Side-chain recognition between a minibinder and a cytochrome c domain

A loop tyrosine, surrounded by side chains from two helices and a loop of an 84-residue minibinder, was the landmark of this site. It belonged to the target, a cytochrome c domain-containing protein from Sphingomonadaceae.

Target sequence: MIQGIKRVTFSLLAVAAVGLPGAAQATGPQTFANRCSMCHQPSGAGLPGQFPRLNGRVAQIATSPEGRRYLAMVLLYGIYGPITVDDRKITGLMPGMGTMSDQDIADVLNHAVSLKKAAKPAAPFTAAEVAKVRAGGKQTAAQVAAERGRLAGKGLIPS

Starting binder: SVYGLSDLMAATAEDVKDMKEELRALKKQLPRFKALIDRRKDDGSATEKQLADYQETYDKMAVFIEKLKGDIELAKKFVALNKQ

Modelled complex:
Amino acid sequence: MIQGIKRVTFSLLAVAAVGLPGAAQATGPQTFANRCSMCHQPSGAGLPGQFPRLNGRVAQIATSPEGRRYLAMVLLYGIYGPITVDDRKITGLMPGMGTMSDQDIADVLNHAVSLKKAAKPAAPFTAAEVAKVRAGGKQTAAQVAAERGRLAGKGLIPS
Amino acid sequence: SVYGLSDLMAATAEDVKDMKEELRALKKQLPRFKALIDRRKDDGSATEKQLADYQETYDKMAVFIEKLKGDIELAKKFVALNKQ
């Protein structure tokens, strides 16, 4: 049965081929469609006065380390309270999504950044960056809004 | 609770007024979100998984509203105590 030994080695090659695909595929657009776009729209246009516009805004916020930390906090812990977006006050709750993996959070943030090309492109978010923010300790949604207010006072949040 | 106890203990009458305005805004947000869910259900554009995720978000918003109501009542009590 010399042929059976060669087929066993061929089977090892097939196992390696199964190990190559797909697990590294980006989930950002899919996660955005499933979790974000009903409120923020597929384009990130939002609904003025109700749900913040994301396109262009996320990319601008992501250009500073404090802005990037804030964006991760929004996804991890949510945001609650009055905020100003496009010179309109929005008072509401976006619940946290901290049960999402750090990689999924990074991927959806990278998708949100891509919704409008920025003149100063931000570095991609990584799972390690999100993990560092998560390790910094749990925040309430109201505390996330307070952090946004501090950053807005520094000019790090578009008006 | 929505706010920390120390924040509620230090609440002013103006803080209570602001919290009531926030509650009113959330009470408007919740049915707007429900209408979005119902539209996606009625036009068949949402999967069963998506509808379940939307319902979870709705339920979190509803629970948050009840927590805010409780915080407002507690803040009102501290405002009264702090005036003594």

That tyrosine, Tyr80, formed a largely nonpolar surface with target Thr91, Leu93 and Pro95. The binder's second and third helices also covered a neighbouring patch around target Met38, Cys39 and Phe51, bordered by the polar Asn34 and Arg35. Each step made one change to the reference, the best design up to that point, and was compared with it. All structures and shifts in binding came from computation, not from experiment.

Step 1. Ala25Ser added a hydroxyl to a small residue in the binder's second helix that rested against target Thr91. The variant ranked worse and was set aside. Serine only grazed Thr91, which suggested that a nonpolar methyl group suited this close approach better than a polar group needing a partner.

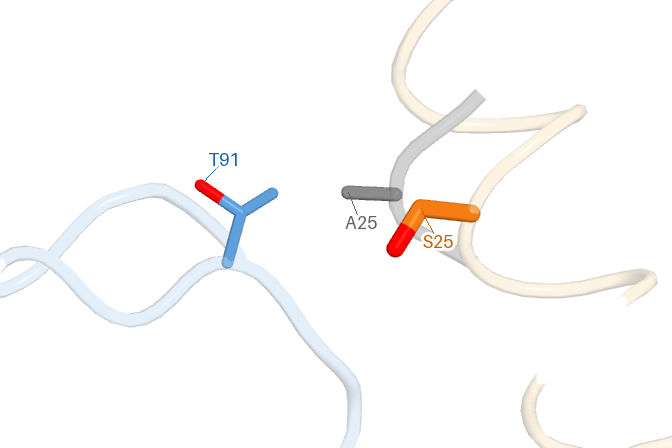
Ala25Ser beside target Thr91, with the old side chain in gray, the new one in orange and the target in blue. Dashes in these pictures mark polar contacts in a single prediction; the discussion ignores those that don't recur across predictions.

Step 2. Binder Gln29, which hydrogen-bonded to the backbone of target Leu93, was replaced in Gln29Trp. Predicted binding was far weaker, and glutamine stayed. The variant could not be placed reliably on the target. A rigid indole probably could neither reproduce the amide's bond nor fit the space it left.

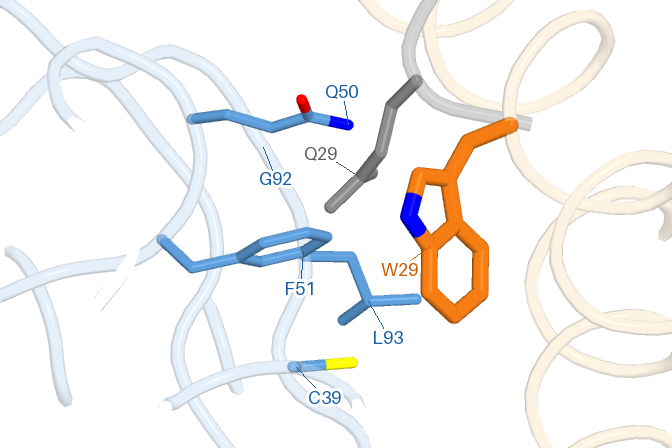
Gln29Trp with target Cys39, Gln50, Phe51, Gly92 and Leu93.

Step 3. Leu36Met changed a second-helix residue that lay against target Met38 and Phe51. This design ranked better and became the reference. Methionine kept those neighbours and also reached target Cys39. The added contact was not necessarily the cause, since a longer, unbranched chain may simply have followed the surface more easily than leucine.

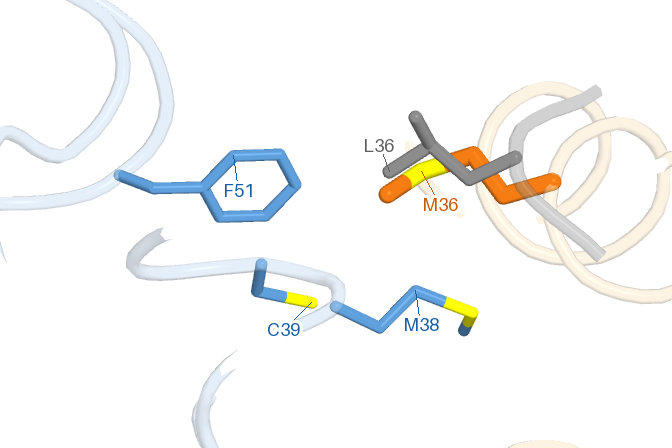
Leu36Met with target Met38, Cys39 and Phe51.

Step 4. One helical turn away, Phe33Tyr put a hydroxyl on the binder ring that covered target Met38 and Cys39. The ranking hardly moved, so phenylalanine was retained. Tyrosine met the same residues, implying that the shared aromatic ring supplied the contact and the hydroxyl was merely accommodated.

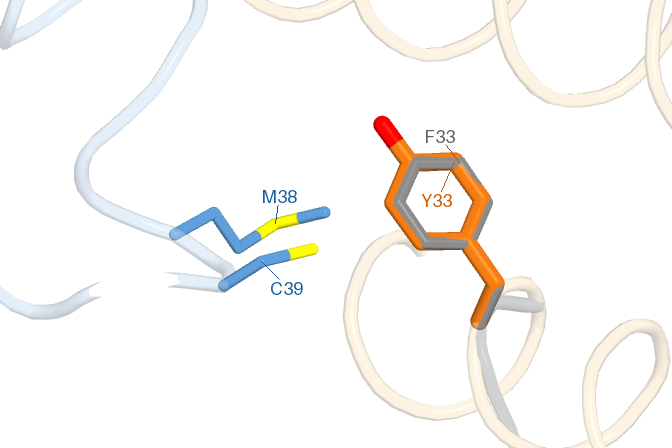
Phe33Tyr with target Met38 and Cys39.

Step 5. Gly4Glu gave a side chain to a position in the binder's N-terminal loop that had no persistent contact with the target. Predicted binding grew stronger, and the change was carried forward. Glutamate only brushed target Thr140 and Gln143, too lightly to explain the gain. Replacing glycine, the most flexible residue, may have steadied the loop.

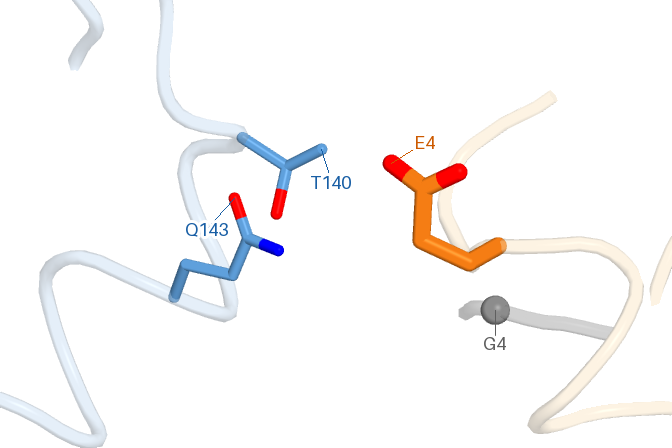
Gly4Glu with target Thr140 and Gln143.

Step 6. In the binder's third helix, Glu56Ser shortened an acidic residue at the fringe of target Arg35 and Thr99. The variant ranked about level with the reference and was not adopted. Serine made no lasting target contact, and binder Lys60 no longer sat near the like-charged Arg35. A small attraction and a small repulsion may have disappeared together.

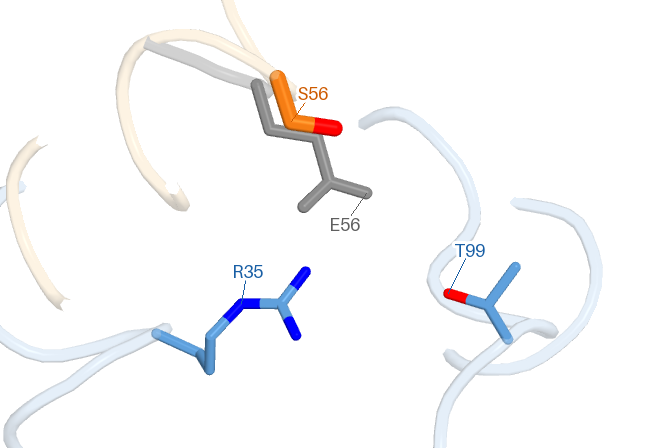
Glu56Ser with target Arg35 and Thr99.

Step 7. Binder Arg40 leaned on target Met38 from the second helix, and Arg40Ile substituted a shorter, branched hydrocarbon. The design ranked far worse, leaving the reference in place. Isoleucine lost touch with the target and the binder shifted, parting its Tyr3 from target Ala142 and breaking the hydrogen bond from its Gln50 to target Asn34. Arginine's reach apparently helped to seat the binder in a way that hydrophobicity alone could not.

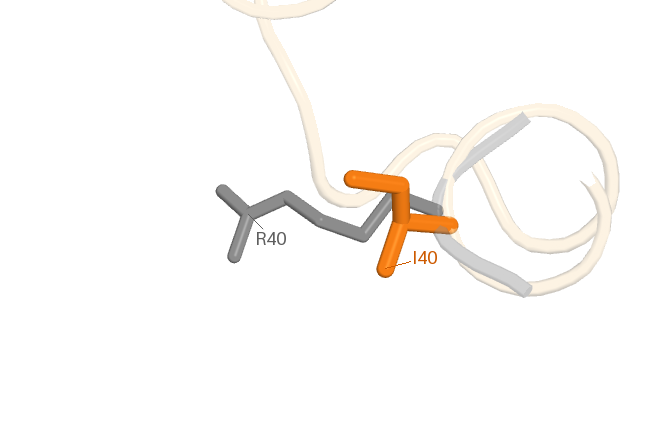
Arg40Ile, with the old binder superimposed on the new pose.

Step 8. Glu22Asn put a shorter, neutral amide where a binder carboxylate had hydrogen-bonded to target Tyr80, its side chain lying against that ring and target Thr91. Stronger predicted binding made this the new reference. Asparagine preserved those interactions, while binder Tyr3 gained a hydrogen bond to Tyr80 and binder Leu68 closed against it. The compact, uncharged residue probably let its neighbours gather more closely around the tyrosine.

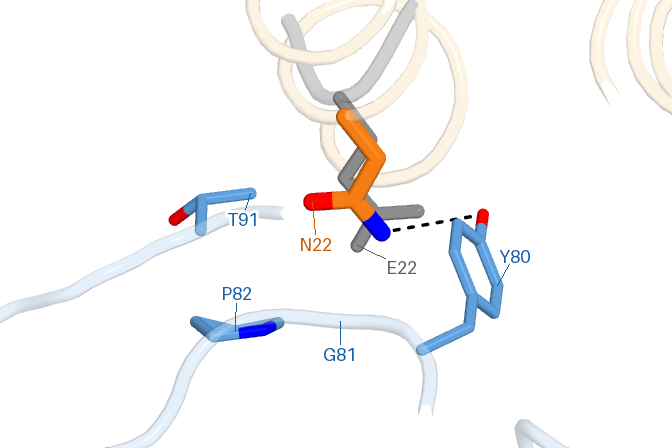
Glu22Asn with target Tyr80, Gly81, Pro82 and Thr91.

Step 9. Leu26Lys brought a positive charge to the binder position nestled among target Tyr80, Gly92 and Leu93. It ranked far worse and was dropped. No dependable model of the complex emerged. The likely difficulty was the cost of stripping water from an ammonium group to place it in nonpolar surroundings.

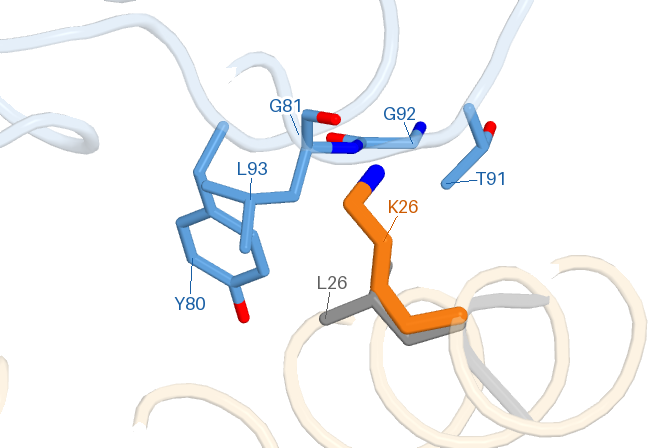
Leu26Lys overlaid on the earlier design's pose, with target Tyr80, Gly81, Thr91, Gly92 and Leu93.

Step 10. Val2Ala trimmed a binder loop residue that touched target Tyr80. Predicted binding was essentially unchanged, and the reference kept valine. Alanine left the tyrosine and skimmed target Thr140, against which binder Glu4 now settled. Either valine's contact was worth little or the new one made up for it.

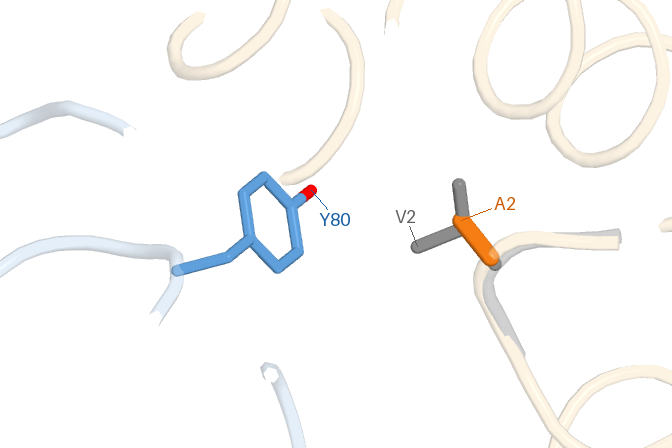
Val2Ala with target Tyr80.

Step 11. Tyr54Val exchanged a third-helix ring, which bore on target Met38, for a small branched side chain. The two designs ranked about equally, and tyrosine remained. Valine still met Met38, binder Ala46 joined it there, and binder Phe33 moved from Met38 to target Phe51. At target Asn34, binder Lys49 made closer contact while binder Gln50 lost its hydrogen bond. The patch seemed able to rearrange around a smaller residue.

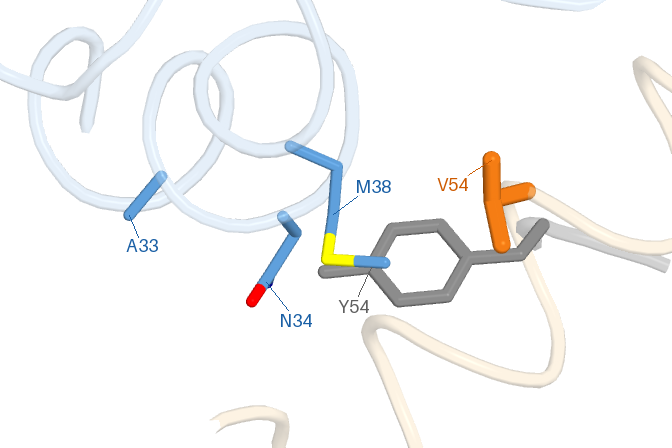
Tyr54Val with target Ala33, Asn34 and Met38.

Step 12. Arg32Glu reversed the charge of a second-helix residue that made only glancing contact with target Gln50. Predicted binding became far weaker, so arginine was kept. Glutamate found no stable partner, the binder moved, and its own Gln50 stopped bonding to target Asn34. That bond had been lost without penalty in step 11, so the contacts explained little. Longer-range electrostatics may have been responsible.

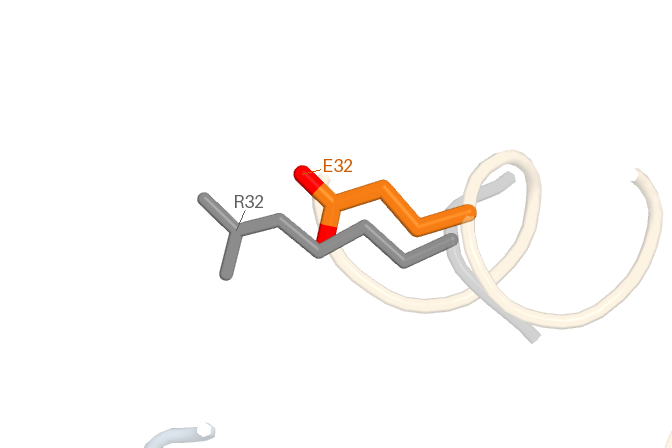
Arg32Glu, with the old binder aligned to the new pose.

Step 13. Lys49Glu made a similar reversal in the binder's third helix, where lysine just reached target Asn34. The result ranked far worse and was discarded. Its position on the target was uncertain, and so slight an original contact could not account for the drop. Charge balance, within the binder or across the interface, was again a possible cause.

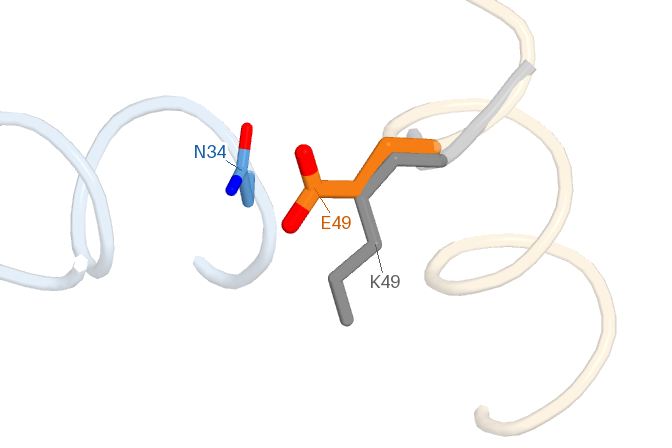
Lys49Glu overlaid on the earlier design's pose, with target Asn34.

Step 14. Tyr54Ile placed another branched residue at the binder position adjoining target Met38. There was no appreciable difference in rank, and the reference stood. Isoleucine and binder Ala46 contacted Met38, while binder Phe33 and Met36 withdrew from it. Phe33 picked up target Phe51, binder Glu4 met target Thr140, and the bond from binder Gln50 to target Asn34 was lost. As with valine, nonpolar contact appeared sufficient without a ring.

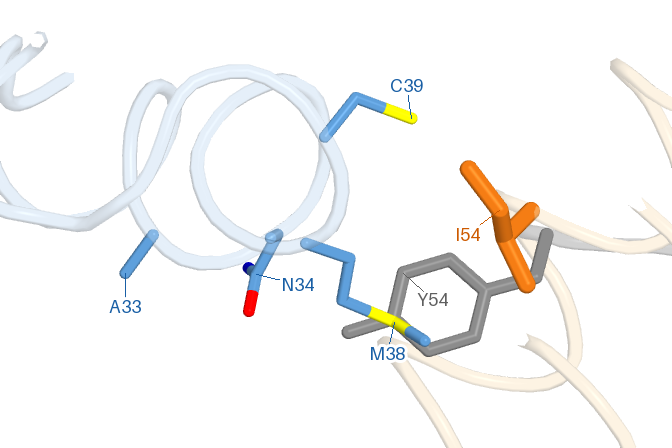
Tyr54Ile with target Ala33, Asn34, Met38 and Cys39.

Step 15. Glu4Leu swapped the binder's loop glutamate, in light contact with target Thr140 and Gln143, for a hydrophobic residue. Predicted binding held roughly steady, and glutamate stayed. Leucine grazed only Gln143, and binder Tyr3 lost contact with target Ala142. The similar standing of such different side chains suggested that the gain in step 5 came from replacing glycine rather than from adding charge.

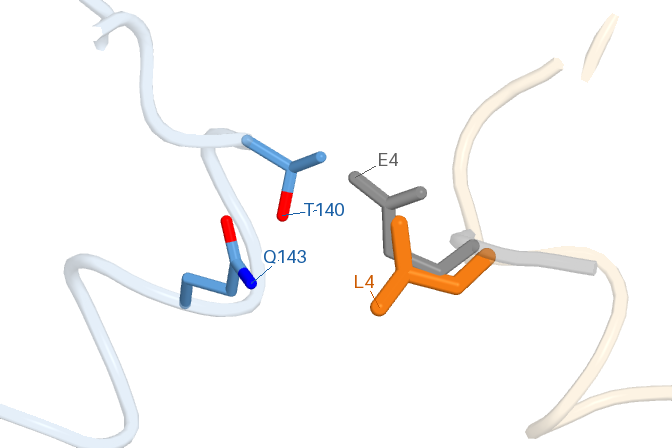
Glu4Leu with target Thr140 and Gln143.

Step 16. Binder Met61 lay across target Leu93 and Pro95, and Met61Ile made it shorter and branched. The variant ranked much like the reference, which kept methionine. Isoleucine engaged the same residues, so this surface probably depended more on nonpolar character than on exact shape.

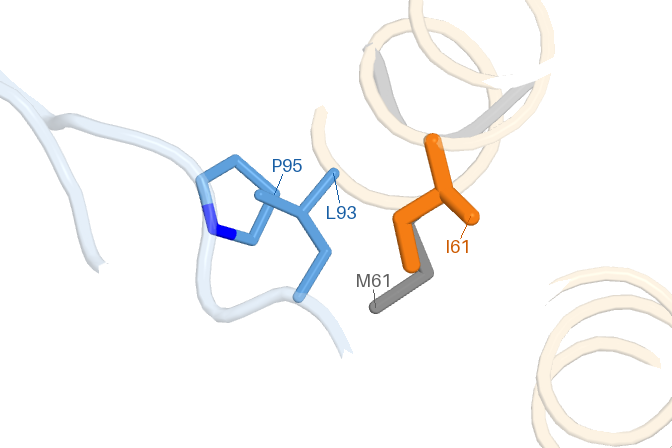
Met61Ile with target Leu93 and Pro95.

Step 17. Met36Lys put a charged tip on the binder side chain that spanned target Met38, Cys39 and Phe51. Predicted binding was about the same, and methionine was retained. Lysine kept Met38 and Phe51 but gave up Cys39. Its methylene groups could plausibly stand in for methionine while the amine stayed in water. This pointed to a flexible, unbranched chain, more than to sulfur or the Cys39 contact, as the advantage over leucine.

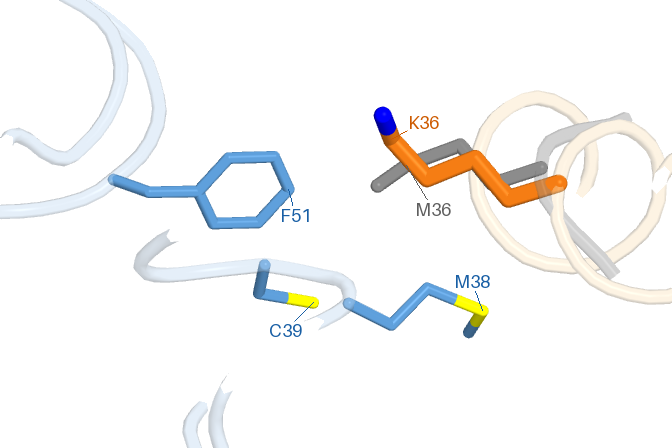
Met36Lys with target Met38, Cys39 and Phe51.

The best design overall was the reference established in step 8, which combined Gly4Glu, Glu22Asn and Leu36Met. It ranked far better than the starting binder, and its interface was predicted with confidence. In that model, binder Ile37 also touched target Met38, and binder Asp53 and Glu56 formed salt bridges with target Arg35.

Final binder: SVYELSDLMAATAEDVKDMKENLRALKKQLPRFKAMIDRRKDDGSATEKQLADYQETYDKMAVFIEKLKGDIELAKKFVALNKQ

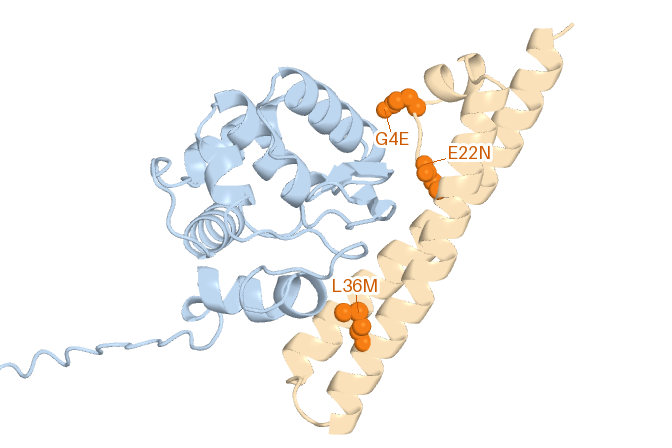
The whole final complex, with the target in pale blue, the binder in pale orange and the side chains that differ from the start as orange spheres.

Around target Tyr80 and the stretch from Thr91 to Pro95, the predictions favored close nonpolar contact supported by well-placed amides. On the binder, this meant leucine at 26, alanine at 25, asparagine at 22 to bond with the tyrosine, and glutamine at 29 to bond with the Leu93 backbone. Binder Tyr3, Phe64 and Leu68 completed the enclosure of Tyr80, although none was varied. Position 61 accepted methionine or isoleucine, position 2 accepted valine or alanine, and position 4 was better served by a side chain than by glycine.

Around target Met38, the predictions favored reach: arginine at binder position 40 and a long, unbranched residue at 36. Either aromatic ring tried at 33 served, and 54 tolerated smaller hydrophobic residues. The changes to avoid, by predicted binding, were a charge at 26, a bulky ring at 29, a hydroxyl at 25 and a short branched residue at 40. The predictions also favored keeping binder Arg32 and Lys49 over making either acidic, even though both lay at the very edge of the modelled interface.